How does a helix get a grip on a surface that offers so little grease? That was the problem posed by this site on an RlpA-like double-psi beta-barrel domain-containing protein from Hymenoscyphus. Its strands and loops presented glycines, serines and scattered charges, with only a few large hydrophobic side chains among them.

The target sequence was: MQFPECILATLALSLPLASAFSGKATFYEPNGLGSCGQQLTADSGTVALSRSHDGNCGRTVRVNLNGRSVTAKVADACSGCVSDGIDLTKSKFLELGGNTGTASLSVSWDFV

The starting design, a 66-residue minibinder, was: MDFEKLIKNTKTLEELARVAKMVEQEYDELFEAEADDEEITHELRMELRQLEYLIRSREVEIKAAQ

Predicted starting complex, target first:
Amino acid sequence: MQFPECILATLALSLPLASAFSGKATFYEPNGLGSCGQQLTADSGTVALSRSHDGNCGRTVRVNLNGRSVTAKVADACSGCVSDGIDLTKSKFLELGGNTGTASLSVSWDFV
Amino acid sequence: MDFEKLIKNTKTLEELARVAKMVEQEYDELFEAEADDEEITHELRMELRQLEYLIRSREVEIKAAQ
Repeated sequence: MQFPECILATLALSLPLASAFSGKATFYEPNGLGSCGQQLTADSGTVALSRSHDGNCGRTVRVNLNGRSVTAKVADACSGCVSDGIDLTKSKFLELGGNTGTASLSVSWDFV
Repeated sequence: MDFEKLIKNTKTLEELARVAKMVEQEYDELFEAEADDEEITHELRMELRQLEYLIRSREVEIKAAQ
């Protein structure tokens, strides 16, 4: 029979997360009919994914850089993106720490 | 090549698909050639994106006319 002294500790279980994608984030200002069937504008708060990520219309991604994080809805395809590259609306790119003089950011991202 | 004019002049989905393939091939070559220049590849993505929007809009127009 044991009654150990228990220090009340909050157990923060760090579950291993699936590996995030790593790639370039670029920016764009959509003005037209996106590949997911939605008419897009610069204010849509969306992301375009490369061809290797086809079939993810309507999903949300979280993009991380240097302790900053943004979310964007998948609403378009980026034919000029390679592998895990993404194309963010300009406002999302700026939120992440980009500026108009920065061609790309090296980011991690995943679906949420 | 003036892809905007080519897209606007298509009359069938088959013609539009051929023009869309020409656009894809042209820009795949340009991206490969300019891979190390982020300013140029940014411009190429914007140009290609605009052409893709035109292609999708033209597709809707052709389908509506059928």

The binder's helix 3 supplied most of the interface. At one end, its E38 paired with target K24; in the middle, its R49 paired with target D87; and farther along, its Y53 and R56 covered the target's stretch from P30 to S35. From helix 2, F31 rested on target G80, while E24 and D28 formed salt bridges with target R51.

Every structure and change in binding here was predicted, and none was measured. Each mutant was compared with the best design up to that point, which we'll call the baseline.

## Mutant 1: Y53E

Y53E versus the baseline, in predicted binding: a large advantage to the baseline. On helix 3, the tyrosine had lain across target P30, N31, G32 and L33 and hydrogen-bonded to target D76. With glutamate, no reliable bound arrangement emerged. It probably hurt both to lose the ring and to put a negative charge near an aspartate.

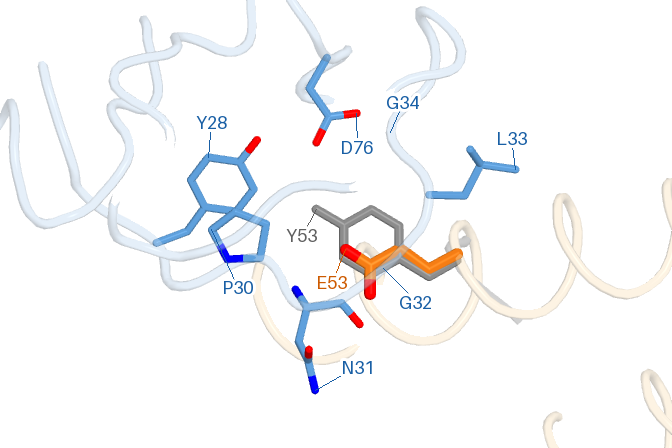
Y53E is shown with the old side chain in gray, the new one in orange, and target residues, including P30, L33 and D76, in blue. Only one of the repeated predictions is pictured each time, with dashes for its possible hydrogen bonds; the text counts only contacts that most of the models share.

## Mutant 2: Y53R

The prediction flagged Y53R as probably far looser than the baseline. You might expect arginine to suit target D76, yet this mutant could not be placed with confidence either. A complementary charge was apparently no substitute for the tyrosine's fit.

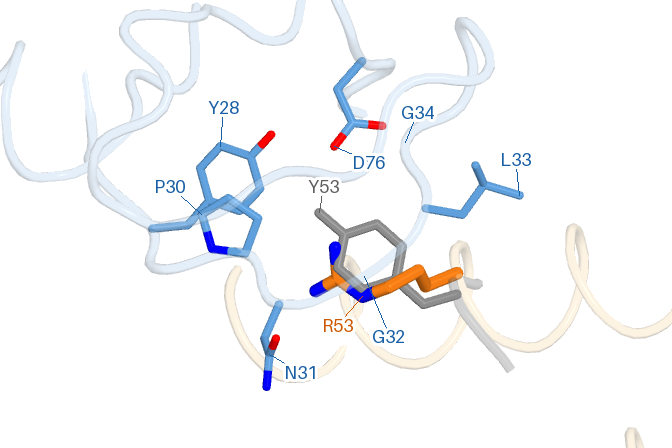
Y53R is shown beside target P30 through G34 and D76.

## Mutant 3: F31V

Engineered into the baseline, F31V greatly loosened predicted binding. The phenylalanine had reached from helix 2 to target G80, and the valine mutant had no dependable pose. Glycine leaves its backbone open to a partner, and a short, branched valine may have been unable to cover it.

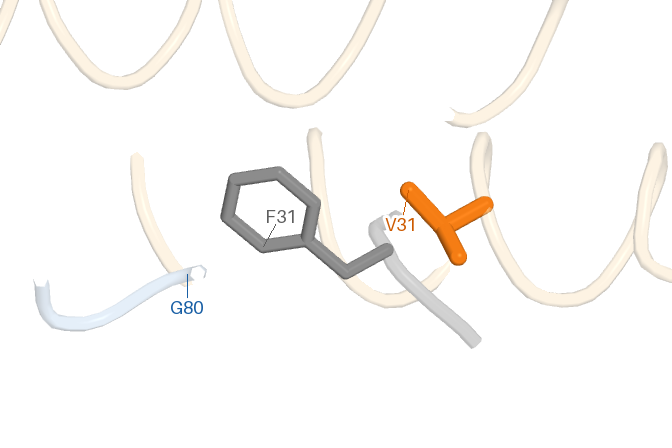
F31V is shown with target G80.

## Mutant 4: R49K

With R49K, computed binding came out weaker than for the baseline. Lysine kept the arginine's contact with target Y28 but exchanged the salt bridge to target D87 for one to D76, adding a hydrogen bond to the target's A77 backbone. Binder R45 took over D87. The charges found new partners, then, but the rearrangement seemed to fit less well.

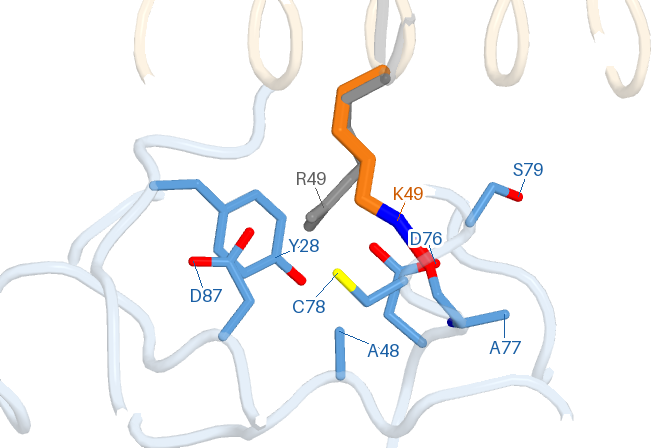
R49K is shown among target Y28, D76, A77 and D87.

## Mutant 5: E52L

Scoring of E52L placed its predicted binding far below the baseline. This helix 3 glutamate had hydrogen-bonded to S79 in a target loop. Leucine's side chain cannot do that, and the complex became uncertain, suggesting that the serine needed a polar partner.

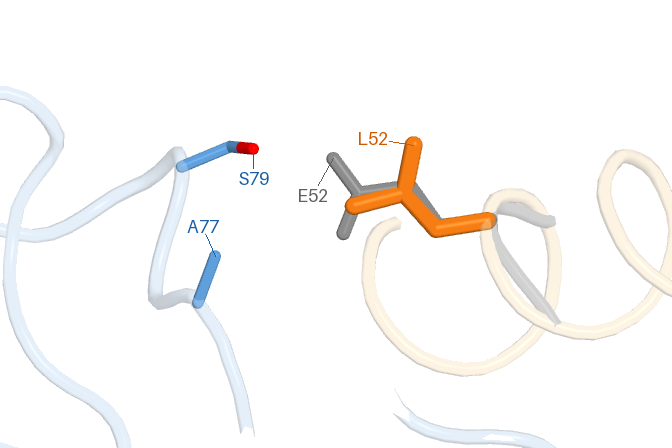
E52L, laid onto the earlier design's pose, is shown with target A77 and S79.

## Mutant 6: R56H

Applied to this binder, R56H was predicted to be highly detrimental to binding. The arginine had stretched along target L33, G34 and S35, hydrogen-bonding to the L33 backbone. Histidine yielded no convincing pose, perhaps because it was too short to do the same.

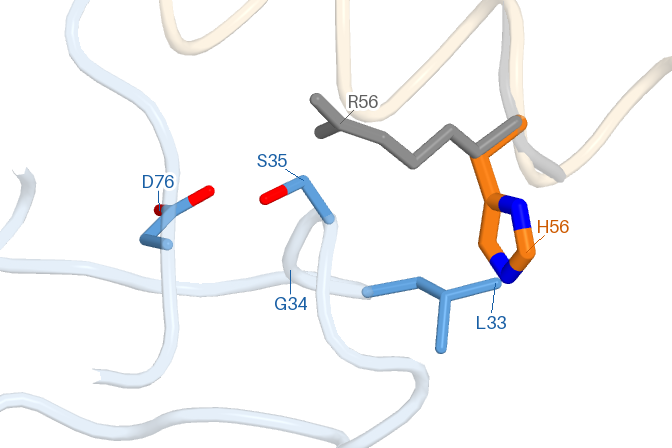
R56H, overlaid on the earlier design's pose, is shown with target L33, G34, S35 and D76.

## Mutant 7: R49A

R49A versus the baseline: the predicted advantage went to the baseline, by a wide margin. Alanine removed the atoms that had met target Y28 and D87, and no trustworthy complex remained. A methyl group probably left the middle of the interface underfilled.

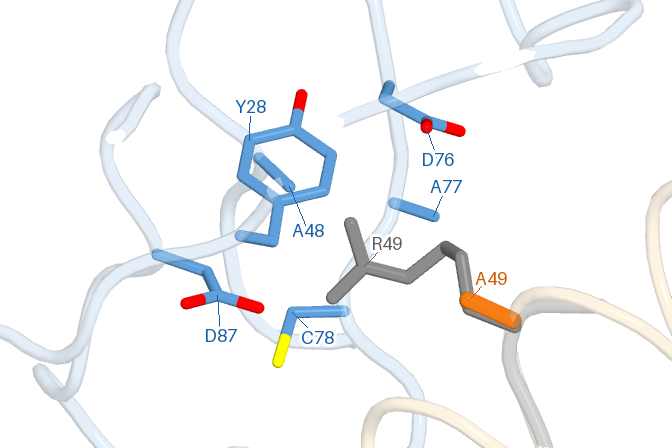
R49A, placed on the earlier design's pose, is shown near target Y28 and D87.

## Mutant 8: Y53M

Y53M was flagged in the prediction as probably looser than the baseline. Methionine still lay against target P30, G32 and L33, but lost N31 and the hydrogen bond to D76. Elsewhere, binder R49 gained target C78, while binder D28 and R45 lost target R51 and T26, respectively. The setback was smaller than with the charged replacements, plausibly because a nonpolar chain preserved part of the ring's packing.

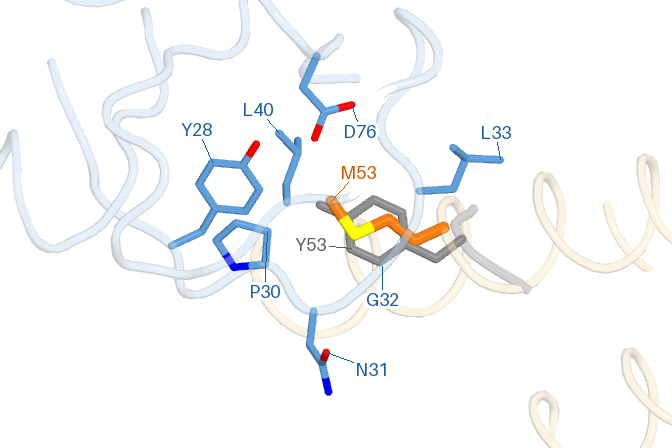
Y53M is shown against target P30, N31, G32, L33 and D76.

## Mutant 9: R56P

Built into the baseline, R56P sharply loosened modelled binding, and the binder's placement became unreliable. Proline could not reproduce the arginine's reach along target L33 to S35 or its hydrogen bond. It may also have distorted helix 3, although histidine had already fared badly here without proline's backbone constraints.

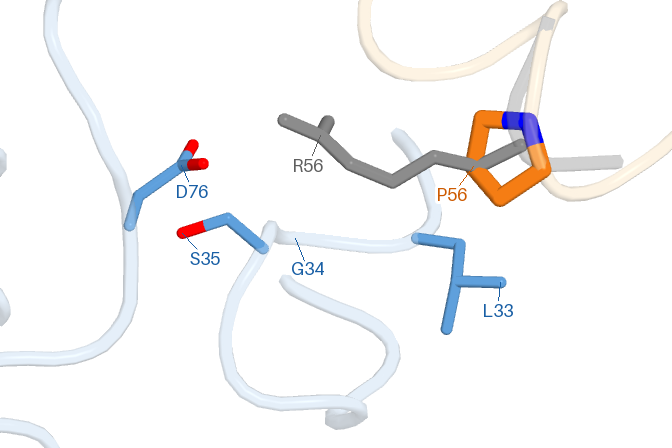
R56P, superimposed on the earlier design's pose, is shown with target L33, G34 and S35.

## Mutant 10: M46N

With M46N, predicted binding came out stronger than for the baseline. The methionine on helix 3 had made no consistent contact with the target, and asparagine only grazed target Y28. Nearby, however, binder R49 gained a hydrogen bond to the backbone of target A77. The benefit may therefore have been indirect, since the asparagine's own contact explained little. M46N was carried forward into the baseline.

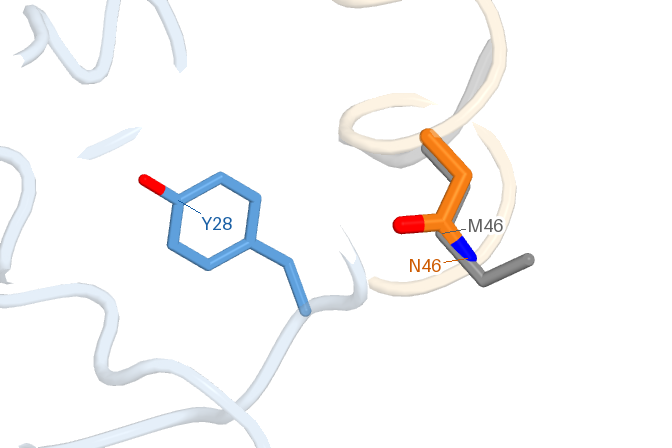
M46N is shown beside target Y28.

## Mutant 11: R45Y

Scoring put R45Y far below the new baseline in predicted binding. The arginine had leaned on target T26 and G80; tyrosine kept G80 and hydrogen-bonded to its backbone, but gave up T26. Meanwhile, binder F31 lost target G80, and binder E38 lost target A103 and S104. The rigid ring appeared to gain its bond at the expense of its neighbors.

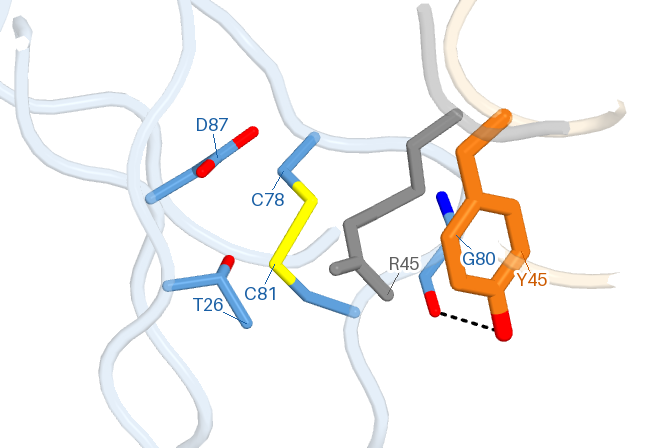
R45Y is shown with target T26, C78, G80, C81 and D87.

## Mutant 12: Y53H

Applied to this baseline, Y53H was predicted to be very damaging to binding. Histidine kept a hydrogen bond to target D76 and contact with P30, G32 and L33, but not N31. Binder E24 lost its salt bridge to target R51, while binder H42 and R49 gained target T26 and C78, respectively. These shifts did not readily explain so large a drop, but keeping the D76 bond was evidently not enough.

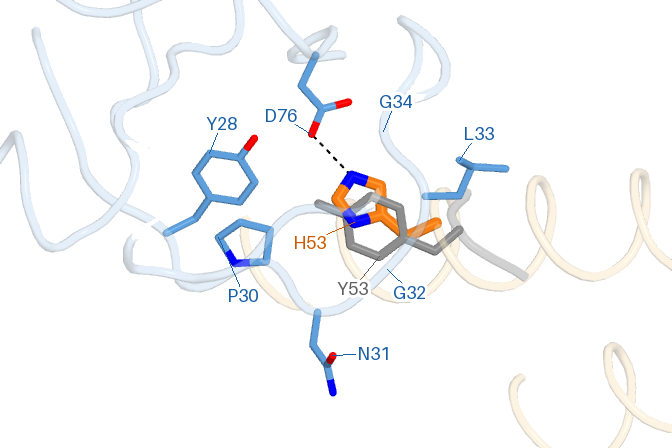
Y53H is shown near target P30 through G34 and D76.

## Mutant 13: E38T

E38T versus the baseline, in computed binding: advantage to the baseline. Near the start of helix 3, the glutamate had formed a salt bridge with target K24, touched A103 and hydrogen-bonded to S104. Threonine merely brushed target A103, presumably lacking both the charge and the length for the job.

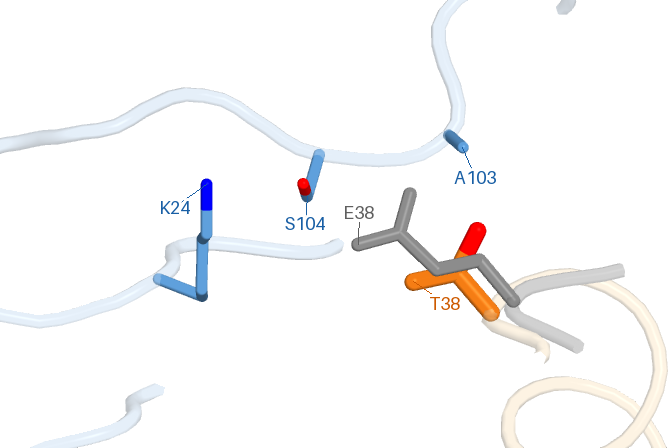
E38T is shown with target K24, A103 and S104.

## Mutant 14: R49H

The prediction flagged R49H as probably much tighter than the baseline. Histidine stayed against target Y28, added contact with target C78, and replaced the salt bridge to D87 with a hydrogen bond. The bond to the target's A77 backbone disappeared, while binder R45 also came to rest on C78.

Recall that lysine had abandoned target D87 and alanine was too small to reach it. A compact polar ring may have filled this space more snugly while still engaging the aspartate, though those earlier mutants had lacked M46N. R49H joined M46N in the baseline.

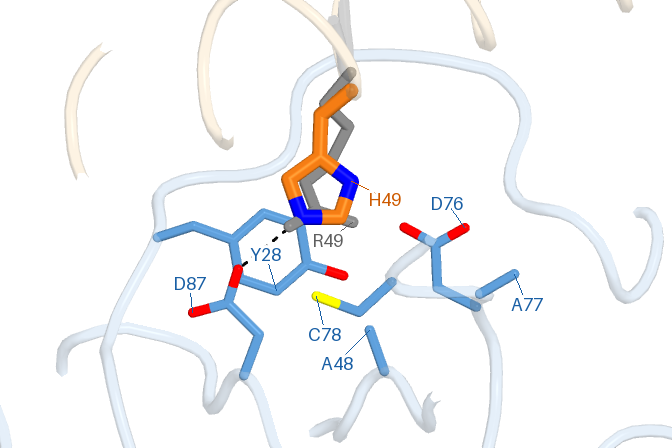
R49H is shown among target Y28, A77, C78 and D87.

## Mutant 15: S57T

Engineered into that baseline, S57T preserved predicted binding. Serine and threonine alike only skimmed target L33 from helix 3, so the extra methyl group seemed to find nothing useful to do. The edit was not kept.

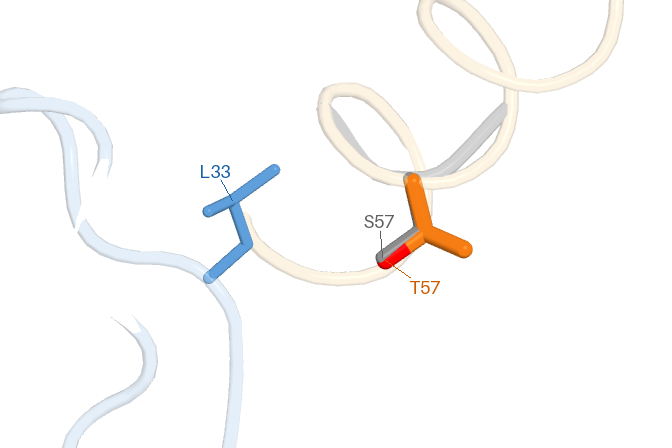
S57T is shown beside target L33.

## Mutant 16: F31L

With F31L, modelled binding came out about equal to the baseline, which stayed as it was. Leucine covered target G80, as phenylalanine had. Set beside the valine result, this suggested that the position needed hydrophobic reach more than aromaticity.

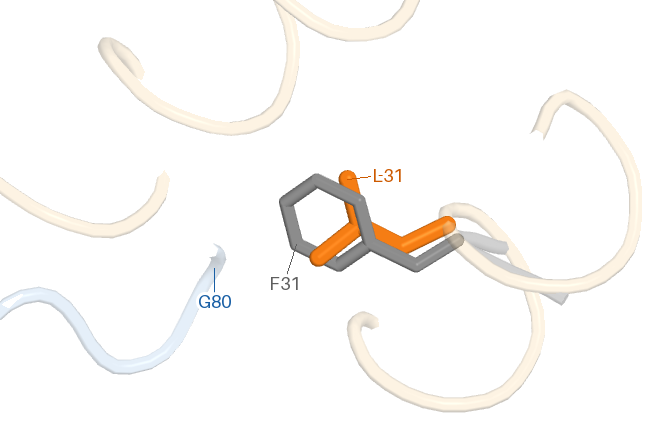
F31L is shown against target G80.

## Mutant 17: S57W

Scoring of S57W placed it level with the baseline in predicted binding, and it was not carried forward. Even tryptophan made only the glancing contact with target L33 that serine had made. As with threonine, the added bulk probably lay at the edge of the interface.

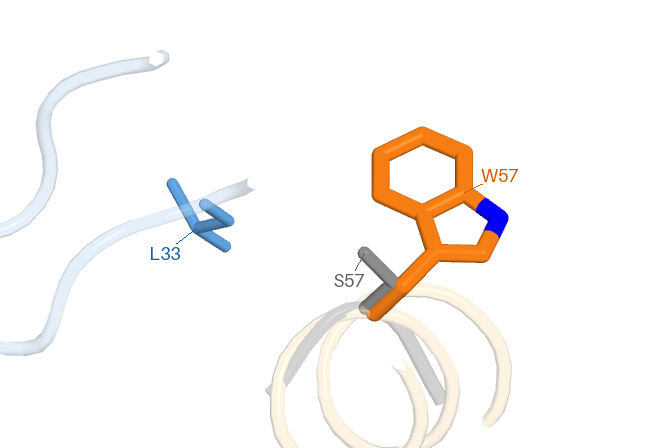
S57W is shown next to target L33.

## What the target wanted

The best design carried M46N and R49H. It had a confidently modelled interface and was predicted to bind far better than the starting design.

Its sequence was: MDFEKLIKNTKTLEELARVAKMVEQEYDELFEAEADDEEITHELRNELHQLEYLIRSREVEIKAAQ

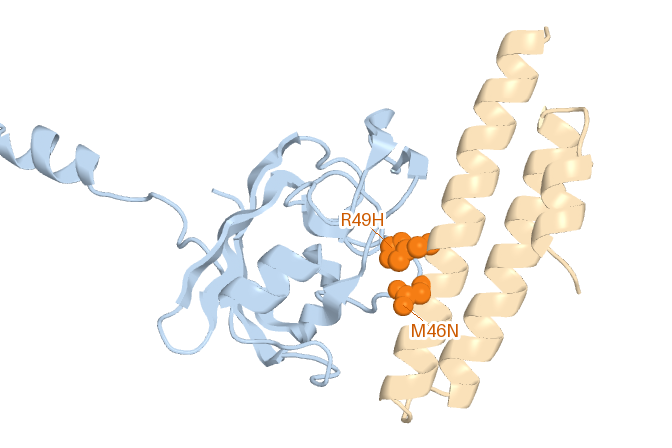
The whole final complex is shown with the target in pale blue, the binder in pale orange, and the M46N and R49H side chains as orange spheres.

So what did the predictions favor? At the center of the binder's helix 3, they favored histidine at 49, fitted against target Y28 and C78 and hydrogen-bonded to D87, with asparagine nearby at binder position 46. Farther along, they favored binder E52 as a polar partner for target S79, binder Y53 to span target P30 to L33 while bonding to D76, and the long binder R56 to reach the target's L33 backbone.

Toward the other end, they favored glutamate at binder position 38 for target K24 and S104, and arginine at 45 against target T26, C78 and G80. On helix 2, position 31 needed a hydrophobic side chain long enough to cover target G80, either phenylalanine or leucine. Binder position 57 tolerated both small and large replacements.

The predictions argued against charge at binder position 53, leucine at 52, tyrosine at 45, lysine or alanine at 49, and short side chains at 31, 38 and 56. On this surface, they appeared to favor side chains that combined a close fit with a well-placed polar group and left their neighbors' contacts intact.